# Reading a nanobody interface on a PqqD family protein

The nanobody in this series covers a mixed surface of helix, strand and loop on a PqqD family protein from unclassified Theionarchaea. The helices offer a patch of nonpolar side chains with charged residues among them, while a short stretch of strand and loop offers backbone for hydrogen bonding. All structures and outcomes here are computed predictions, not measurements.

Target sequence: MIPERREDVICREEEFGAIIFDPEAGRMHKINKTGLFIWNLCDGKTDVDAIAETLAESEEESSAPVKDAVKAFLKDMNERKLIRWH

Starting nanobody: EVQLVESGGGLVQPGGSLRLSCAASGFPFKLFDMSWVRQAPGKGLEWVATIQGLDDATDYVDSVKGRFTISRDNAKKSLYLQMNSLRAEDTAVYYCAKESPLGNEIDSRGQGTLVTVSS

In silico complex, binder last:
Amino acid sequence: MIPERREDVICREEEFGAIIFDPEAGRMHKINKTGLFIWNLCDGKTDVDAIAETLAESEEESSAPVKDAVKAFLKDMNERKLIRWH
Amino acid sequence: EVQLVESGGGLVQPGGSLRLSCAASGFPFKLFDMSWVRQAPGKGLEWVATIQGLDDATDYVDSVKGRFTISRDNAKKSLYLQMNSLRAEDTAVYYCAKESPLGNEIDSRGQGTLVTVSS
Repeated sequence: MIPERREDVICREEEFGAIIFDPEAGRMHKINKTGLFIWNLCDGKTDVDAIAETLAESEEESSAPVKDAVKAFLKDMNERKLIRWH
Repeated sequence: EVQLVESGGGLVQPGGSLRLSCAASGFPFKLFDMSWVRQAPGKGLEWVATIQGLDDATDYVDSVKGRFTISRDNAKKSLYLQMNSLRAEDTAVYYCAKESPLGNEIDSRGQGTLVTVSS
């Protein structure tokens, strides 16, 4: 499964991570630096395993626990309708 | 399963010091922002300090700045709070908390450790 950011949401990077504005819902969503890292990889071309491997390698962590964390974050983003799946 | 276990609380005189510890397991600790929150008797939860995942940047509620230091040891999967110059108003149950990557939500916390500052 491959996540892709909605094209109409606006992401503003901040010192703590980012704010994502959903203009359709009129809602703002705060994400931290780990969330922003994952968000930037939601490009419609990188699957969940590849996102997790990139994050695990960057932070010298084991892939399996990182994959679970990535899945949980993407589930939350999907419930907020900020991404779609391919 | 996420587990957060706090320790290091106790009775201390005003002006004294304590160091709280939190042992974390069940998640990739380094990736997550971690916080200390506290609850004074009869009060709601108050955020105390946060240390960010990845770059270890810190932030504190104004009432503890200069007195409390949050830190983490990613190899030991442990979170710490060094509390100096303790005051009676610091009396509370202190909780170790794991924040969601959605930034402003605590998704797990421990059972807490009691800090009592009293003569």

Residues are numbered sequentially along each chain, not by an antibody scheme. Each variant is made from the running best, initially the starting nanobody, and compared with it.

## 1. P101K

Binder P101, in CDR3, rests against target F73 and makes a backbone-to-backbone hydrogen bond with target N32. Against the target, the P101K variant is predicted to perform far worse than the running best. It cannot be placed with confidence, perhaps because a charged lysine is a poor neighbour for the nonpolar ring of F73.

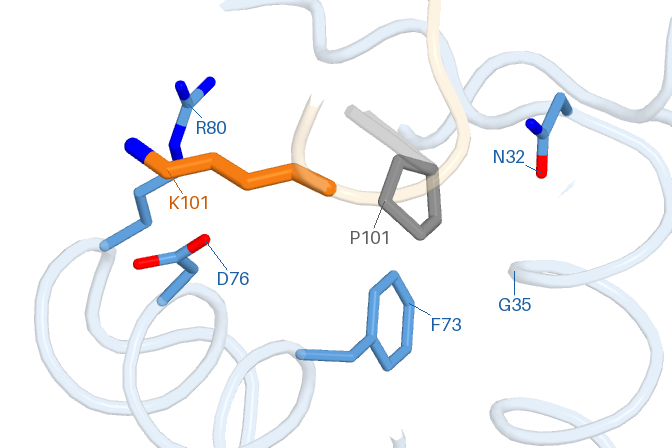
P101K laid onto the earlier design's pose near target N32 and F73, with the old side chain gray, the new one orange and target residues blue. In every panel, a dashed line is a polar contact in that particular model; some don't hold up in repeat predictions, and the text doesn't count them.

## 2. G53A/N104L

Binder G53, in CDR2, has no steady contact, while N104, in CDR3, touches target K30. Bearing G53A/N104L, the binder is predicted to bind more strongly, and this becomes the running best.

L104 spreads across target F16, K30, I31 and N32, whereas A53 only grazes target T34. Binder Q52 gains a hydrogen bond to the backbone of F16, and binder L54 loses touch with T34. Leucine's broader nonpolar packing is a plausible explanation, though neither mutation is tested alone.

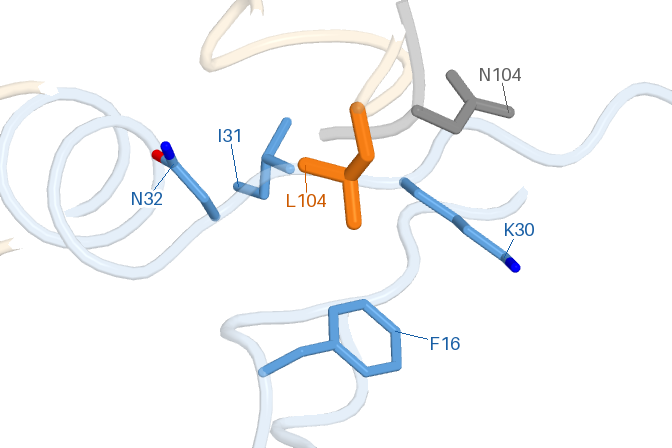
N104L beside target F16, K30, I31 and N32.

## 3. L102W

Binder L102, in CDR3, nestles among target F73, D76, M77 and R80. In the prediction, the L102W change seems to hurt badly.

Tryptophan keeps D76, M77 and R80 and reaches target H29 and I31, but gives up F73. Binder L104 also loses target F16 and K30, and the hydrogen bond from binder Q52 disappears. The large ring probably fits only by displacing its neighbours.

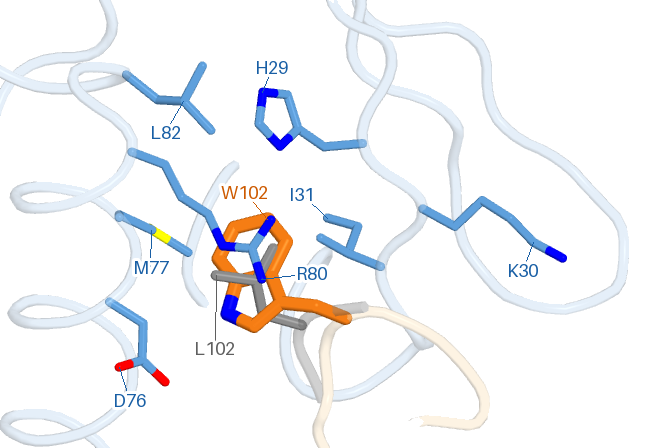
L102W among target H29, I31, D76, M77 and R80.

## 4. D33S

Binder D33, in CDR1, lies against target N32. The D33S variant is predicted to fare far worse than the running best, with no reliable binding pose. Serine may be too short to maintain the contact, although so modest a contact does not fully explain so large a loss.

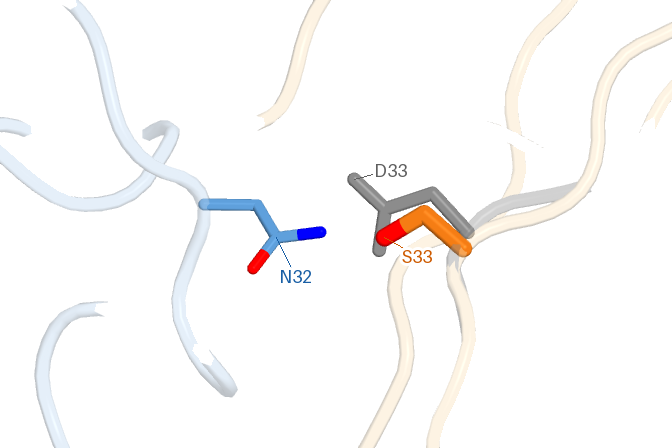
D33S next to target N32.

## 5. K30N/F32L

In CDR1, binder K30 forms a salt bridge with target E59, hydrogen bonds to its backbone and touches target E61. Binder F32 leans on target A69. With K30N/F32L, the binder is expected to bind far less strongly.

No convincing pose emerges. Asparagine removes a positive charge beside acidic residues and leucine removes an aromatic ring, so either could be responsible.

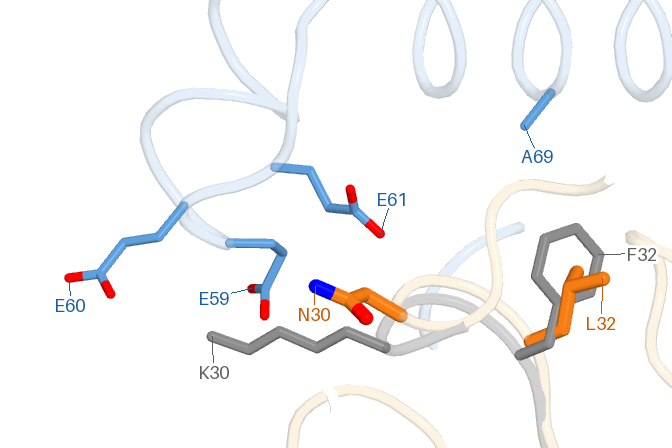
K30N/F32L with target E59, E61 and A69.

## 6. D33S/P101S

Binder D33 and P101 both meet target N32, and the proline also touches target F73. The D33S/P101S change seems to do great harm in the modelling, leaving the pose uncertain. D33S causes a large drop by itself, so this says little about serine at position 101.

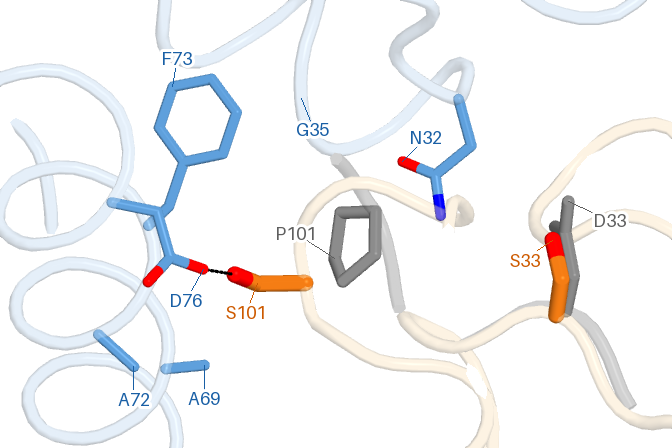
D33S/P101S near target N32 and F73.

## 7. L54K/L104P

Binder L54, in CDR2, sits against target K33 and E59, while L104 covers target F16 and the stretch from K30 to N32. The L54K/L104P variant is computed to perform far worse than the running best, and its placement is unresolved.

The new lysine may be repelled by target K33, and proline may both bend CDR3 and shrink its packing surface. The effects cannot be separated.

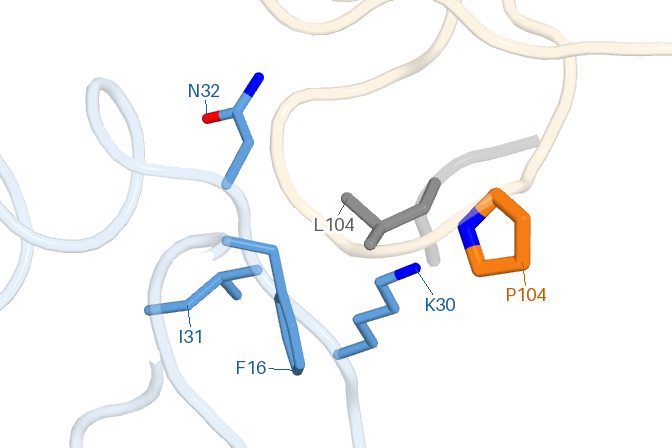
L104P beside target F16, K30, I31 and N32.

## 8. K30H/L102H

Binder K30 pairs with target E59, and binder L102 lies along the helix carrying target F73 and M77. Carrying K30H/L102H, the binder is predicted to bind much more weakly, with no trustworthy pose. Histidine is polar but mostly uncharged, so it probably replaces neither lysine's charge nor leucine's greasy surface.

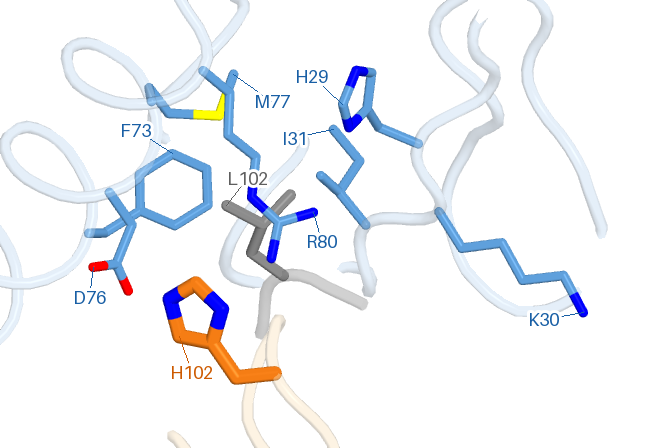
L102H laid onto the earlier design's pose near target F73, D76, M77 and R80.

## 9. K30D/L54W

Binder K30 and L54 both touch target E59, and L54 also meets target K33. The K30D/L54W change seems to hurt predicted binding severely.

The complex is too uncertain to read contacts from. Aspartate would turn attraction to E59 into repulsion, and tryptophan may crowd the CDR2 contact, but neither is isolated here.

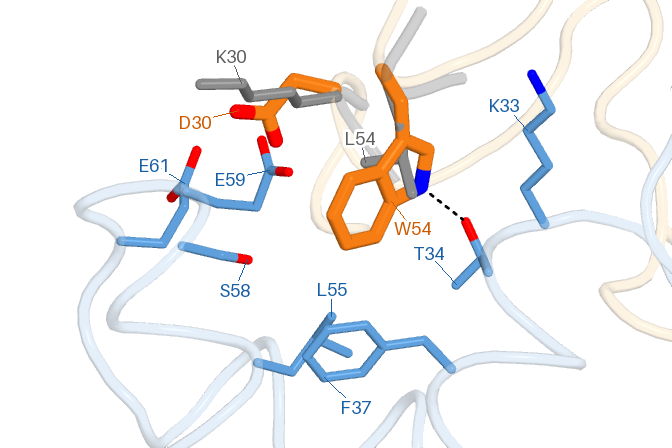
K30D/L54W with target K33, T34, E59 and E61.

## 10. K30P/D55P

Both binder residues form salt bridges: K30 with target E59, and D55, in CDR2, with target K33. The K30P/D55P variant is predicted to do far worse than the running best and has no dependable pose. The prolines remove both charges and may also distort their loops.

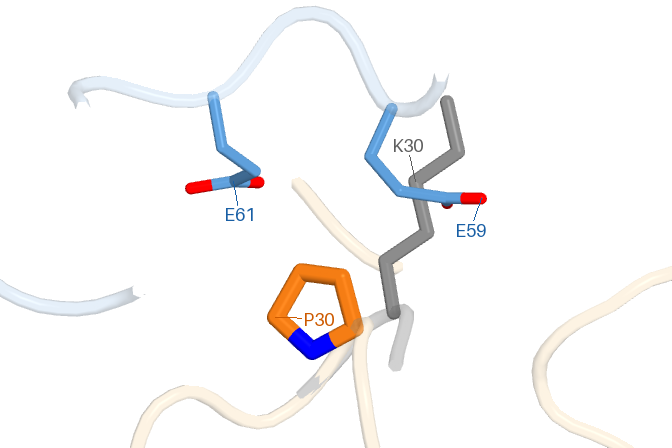
K30P near target E59 and E61.

## 11. F32N

Binder F32 covers A69, a small nonpolar residue on a target helix. With the F32N substitution, the binder is expected to bind far less strongly. Its position on the target is unclear, and a small polar amide is probably a poor substitute for the ring over that alanine.

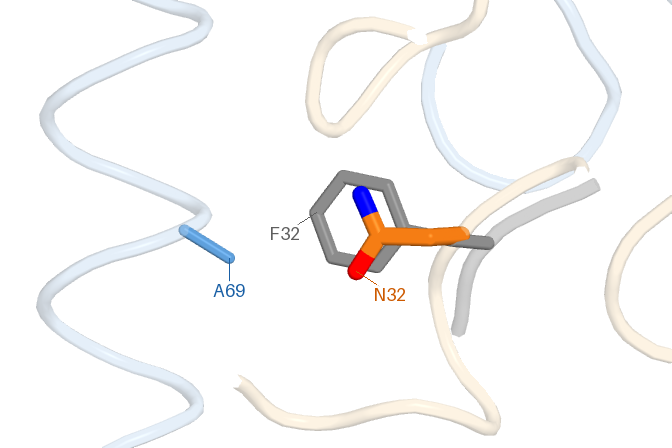
F32N next to target A69.

## 12. F32L

Here binder F32, whose ring rests on target A69, becomes leucine with no other mutation. The F32L change seems to hurt greatly in the prediction, again without a credible pose.

Nonpolar character alone is apparently not enough, and the ring's size or flatness may matter. This mutation could also account for the loss in variant 5 without any effect from K30N.

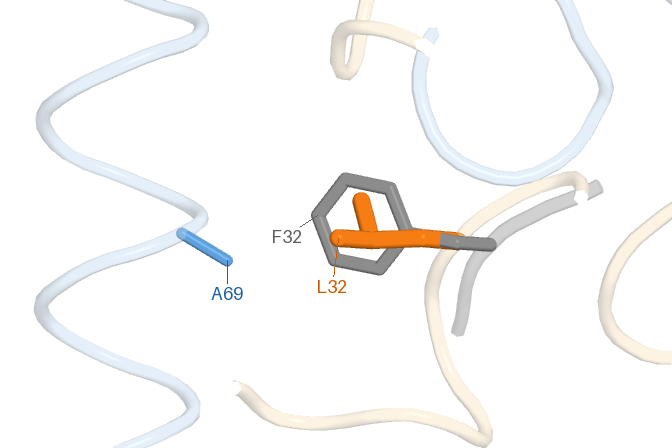
F32L next to target A69.

## 13. G103D

Binder G103, in CDR3, makes a backbone-to-backbone hydrogen bond with target K30. The G103D variant is predicted to perform better than the running best and takes its place.

Aspartate keeps that bond, forms a salt bridge with target R80, and hydrogen bonds to target H29 and the backbone of target K30. Binder Q52 loses its bond to target F16. The gain likely comes from putting a negative charge within reach of arginine, where glycine offers no side chain.

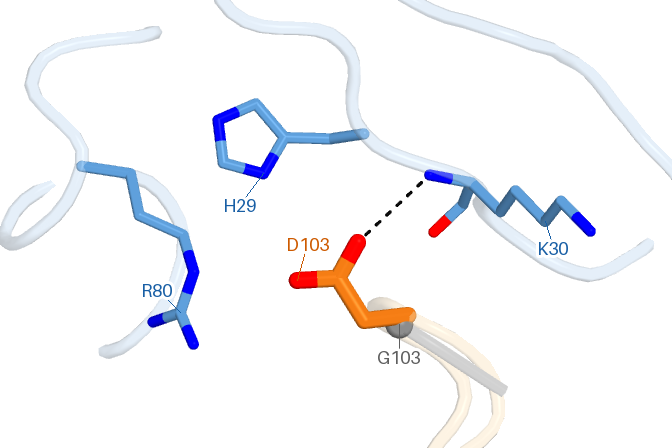
G103D with target H29, K30 and R80.

## 14. D33Y/A53E

Binder D33 touches target N32, and binder A53 just brushes target T34. Bearing D33Y/A53E, the binder is predicted to bind with about the same strength, so the pair is not carried forward.

Y33 keeps the N32 contact and hydrogen bonds to the backbone of target F16. E53 lies against target N32 and K33 and bonds to the backbone of K33 and T34, while binder L102 picks up target H29. However, binder L31, L54 and D55 lose their packing with target V66, E59 and K33, respectively. The gains and losses appear to cancel.

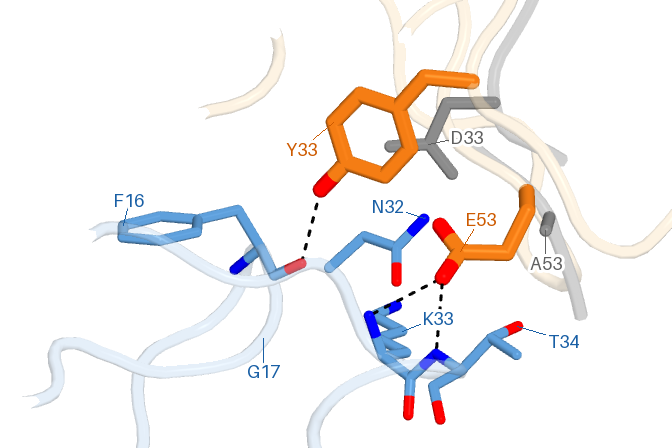
D33Y/A53E with target F16, N32, K33 and T34.

## 15. P101I

Binder P101 still touches target F73 and bonds to the backbone of target N32. The P101I change seems to help predicted binding greatly, giving a new running best.

Isoleucine keeps both contacts and adds packing against target N32 and T34. Binder L31 now also presses on T34, and binder Q52 bonds to the backbone of target E15. In exchange, binder P28 leaves target A69, while target E59 loses its contact with binder L31 and its backbone hydrogen bond with binder K30. A branched nonpolar side chain probably fills this space better than proline, without the cost of burying lysine's charge.

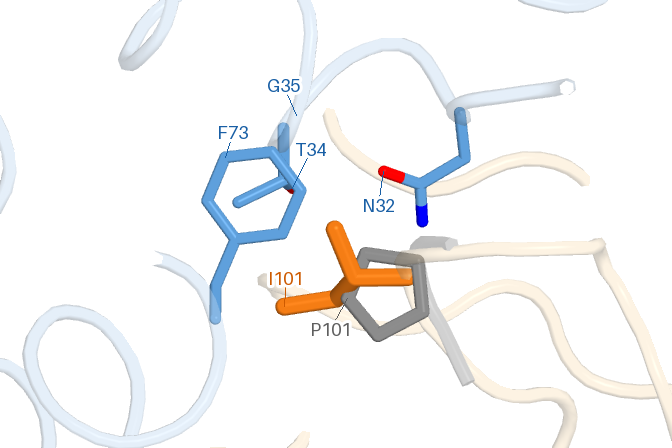
P101I among target N32, T34, G35 and F73.

## 16. F32L

Binder F32 still rests on target A69, now in a design that also carries I101 and D103. The F32L variant is predicted to perform worse than the running best.

L32 makes no lasting contact, binder L31 loses its packing with target T34, and binder L102 loses target D76. Leucine seems too short to reach A69. The drop is milder than in variant 12, possibly because the altered CDR3 holds the binder in place.

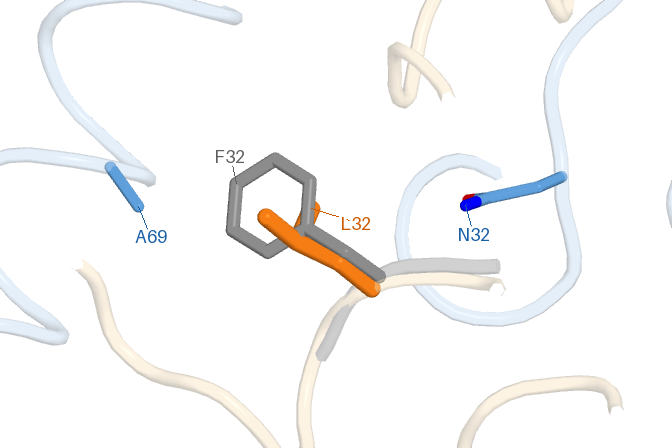
F32L near target N32 and A69.

## The best design

The overall best is variant 15, which carries G53A/P101I/G103D/N104L. It is predicted to bind far better than the starting nanobody, and its interface is modelled with confidence.

Final sequence: EVQLVESGGGLVQPGGSLRLSCAASGFPFKLFDMSWVRQAPGKGLEWVATIQALDDATDYVDSVKGRFTISRDNAKKSLYLQMNSLRAEDTAVYYCAKESILDLEIDSRGQGTLVTVSS

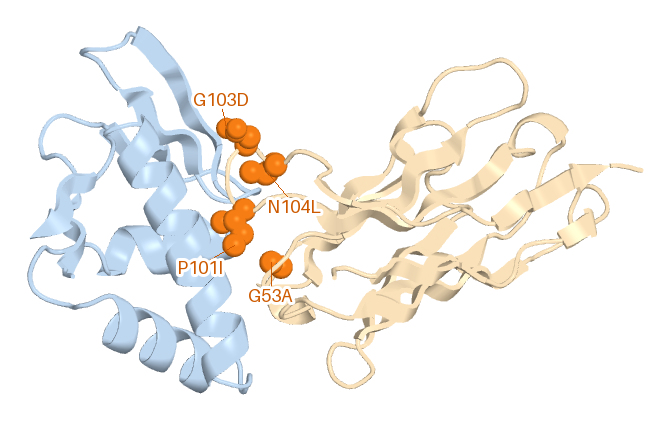
The whole final complex, with the target pale blue, the binder pale orange and side chains that differ from the start as orange spheres.

## What this target wants

The predictions favor a CDR3 that hydrogen bonds, backbone to backbone, with target K30 and N32, and surrounds those bonds with well-fitted side chains. That means isoleucine at binder position 101 against target T34 and F73, leucine at 102 against F73 and M77, and aspartate at 103 paired with R80. Leucine at 104, over target F16 and I31, is favored too, though only tested as an addition alongside A53.

In CDR1, the predictions favor phenylalanine at 32 over target A69, and something larger than serine at 33. The best design also keeps binder P28 and L31 on the nonpolar patch around target V66, binder K30 paired with target E59, and binder L54 against target K33. None of these is mutated alone, so their individual importance is less certain.

The changes to avoid are lysine at binder position 101, tryptophan at 102, leucine or asparagine at 32, and serine at 33. Paired mutations that remove binder K30 or put new prolines in the loops also fare badly in the predictions, and extra hydrogen bonds may bring no benefit when they come at the cost of existing packing.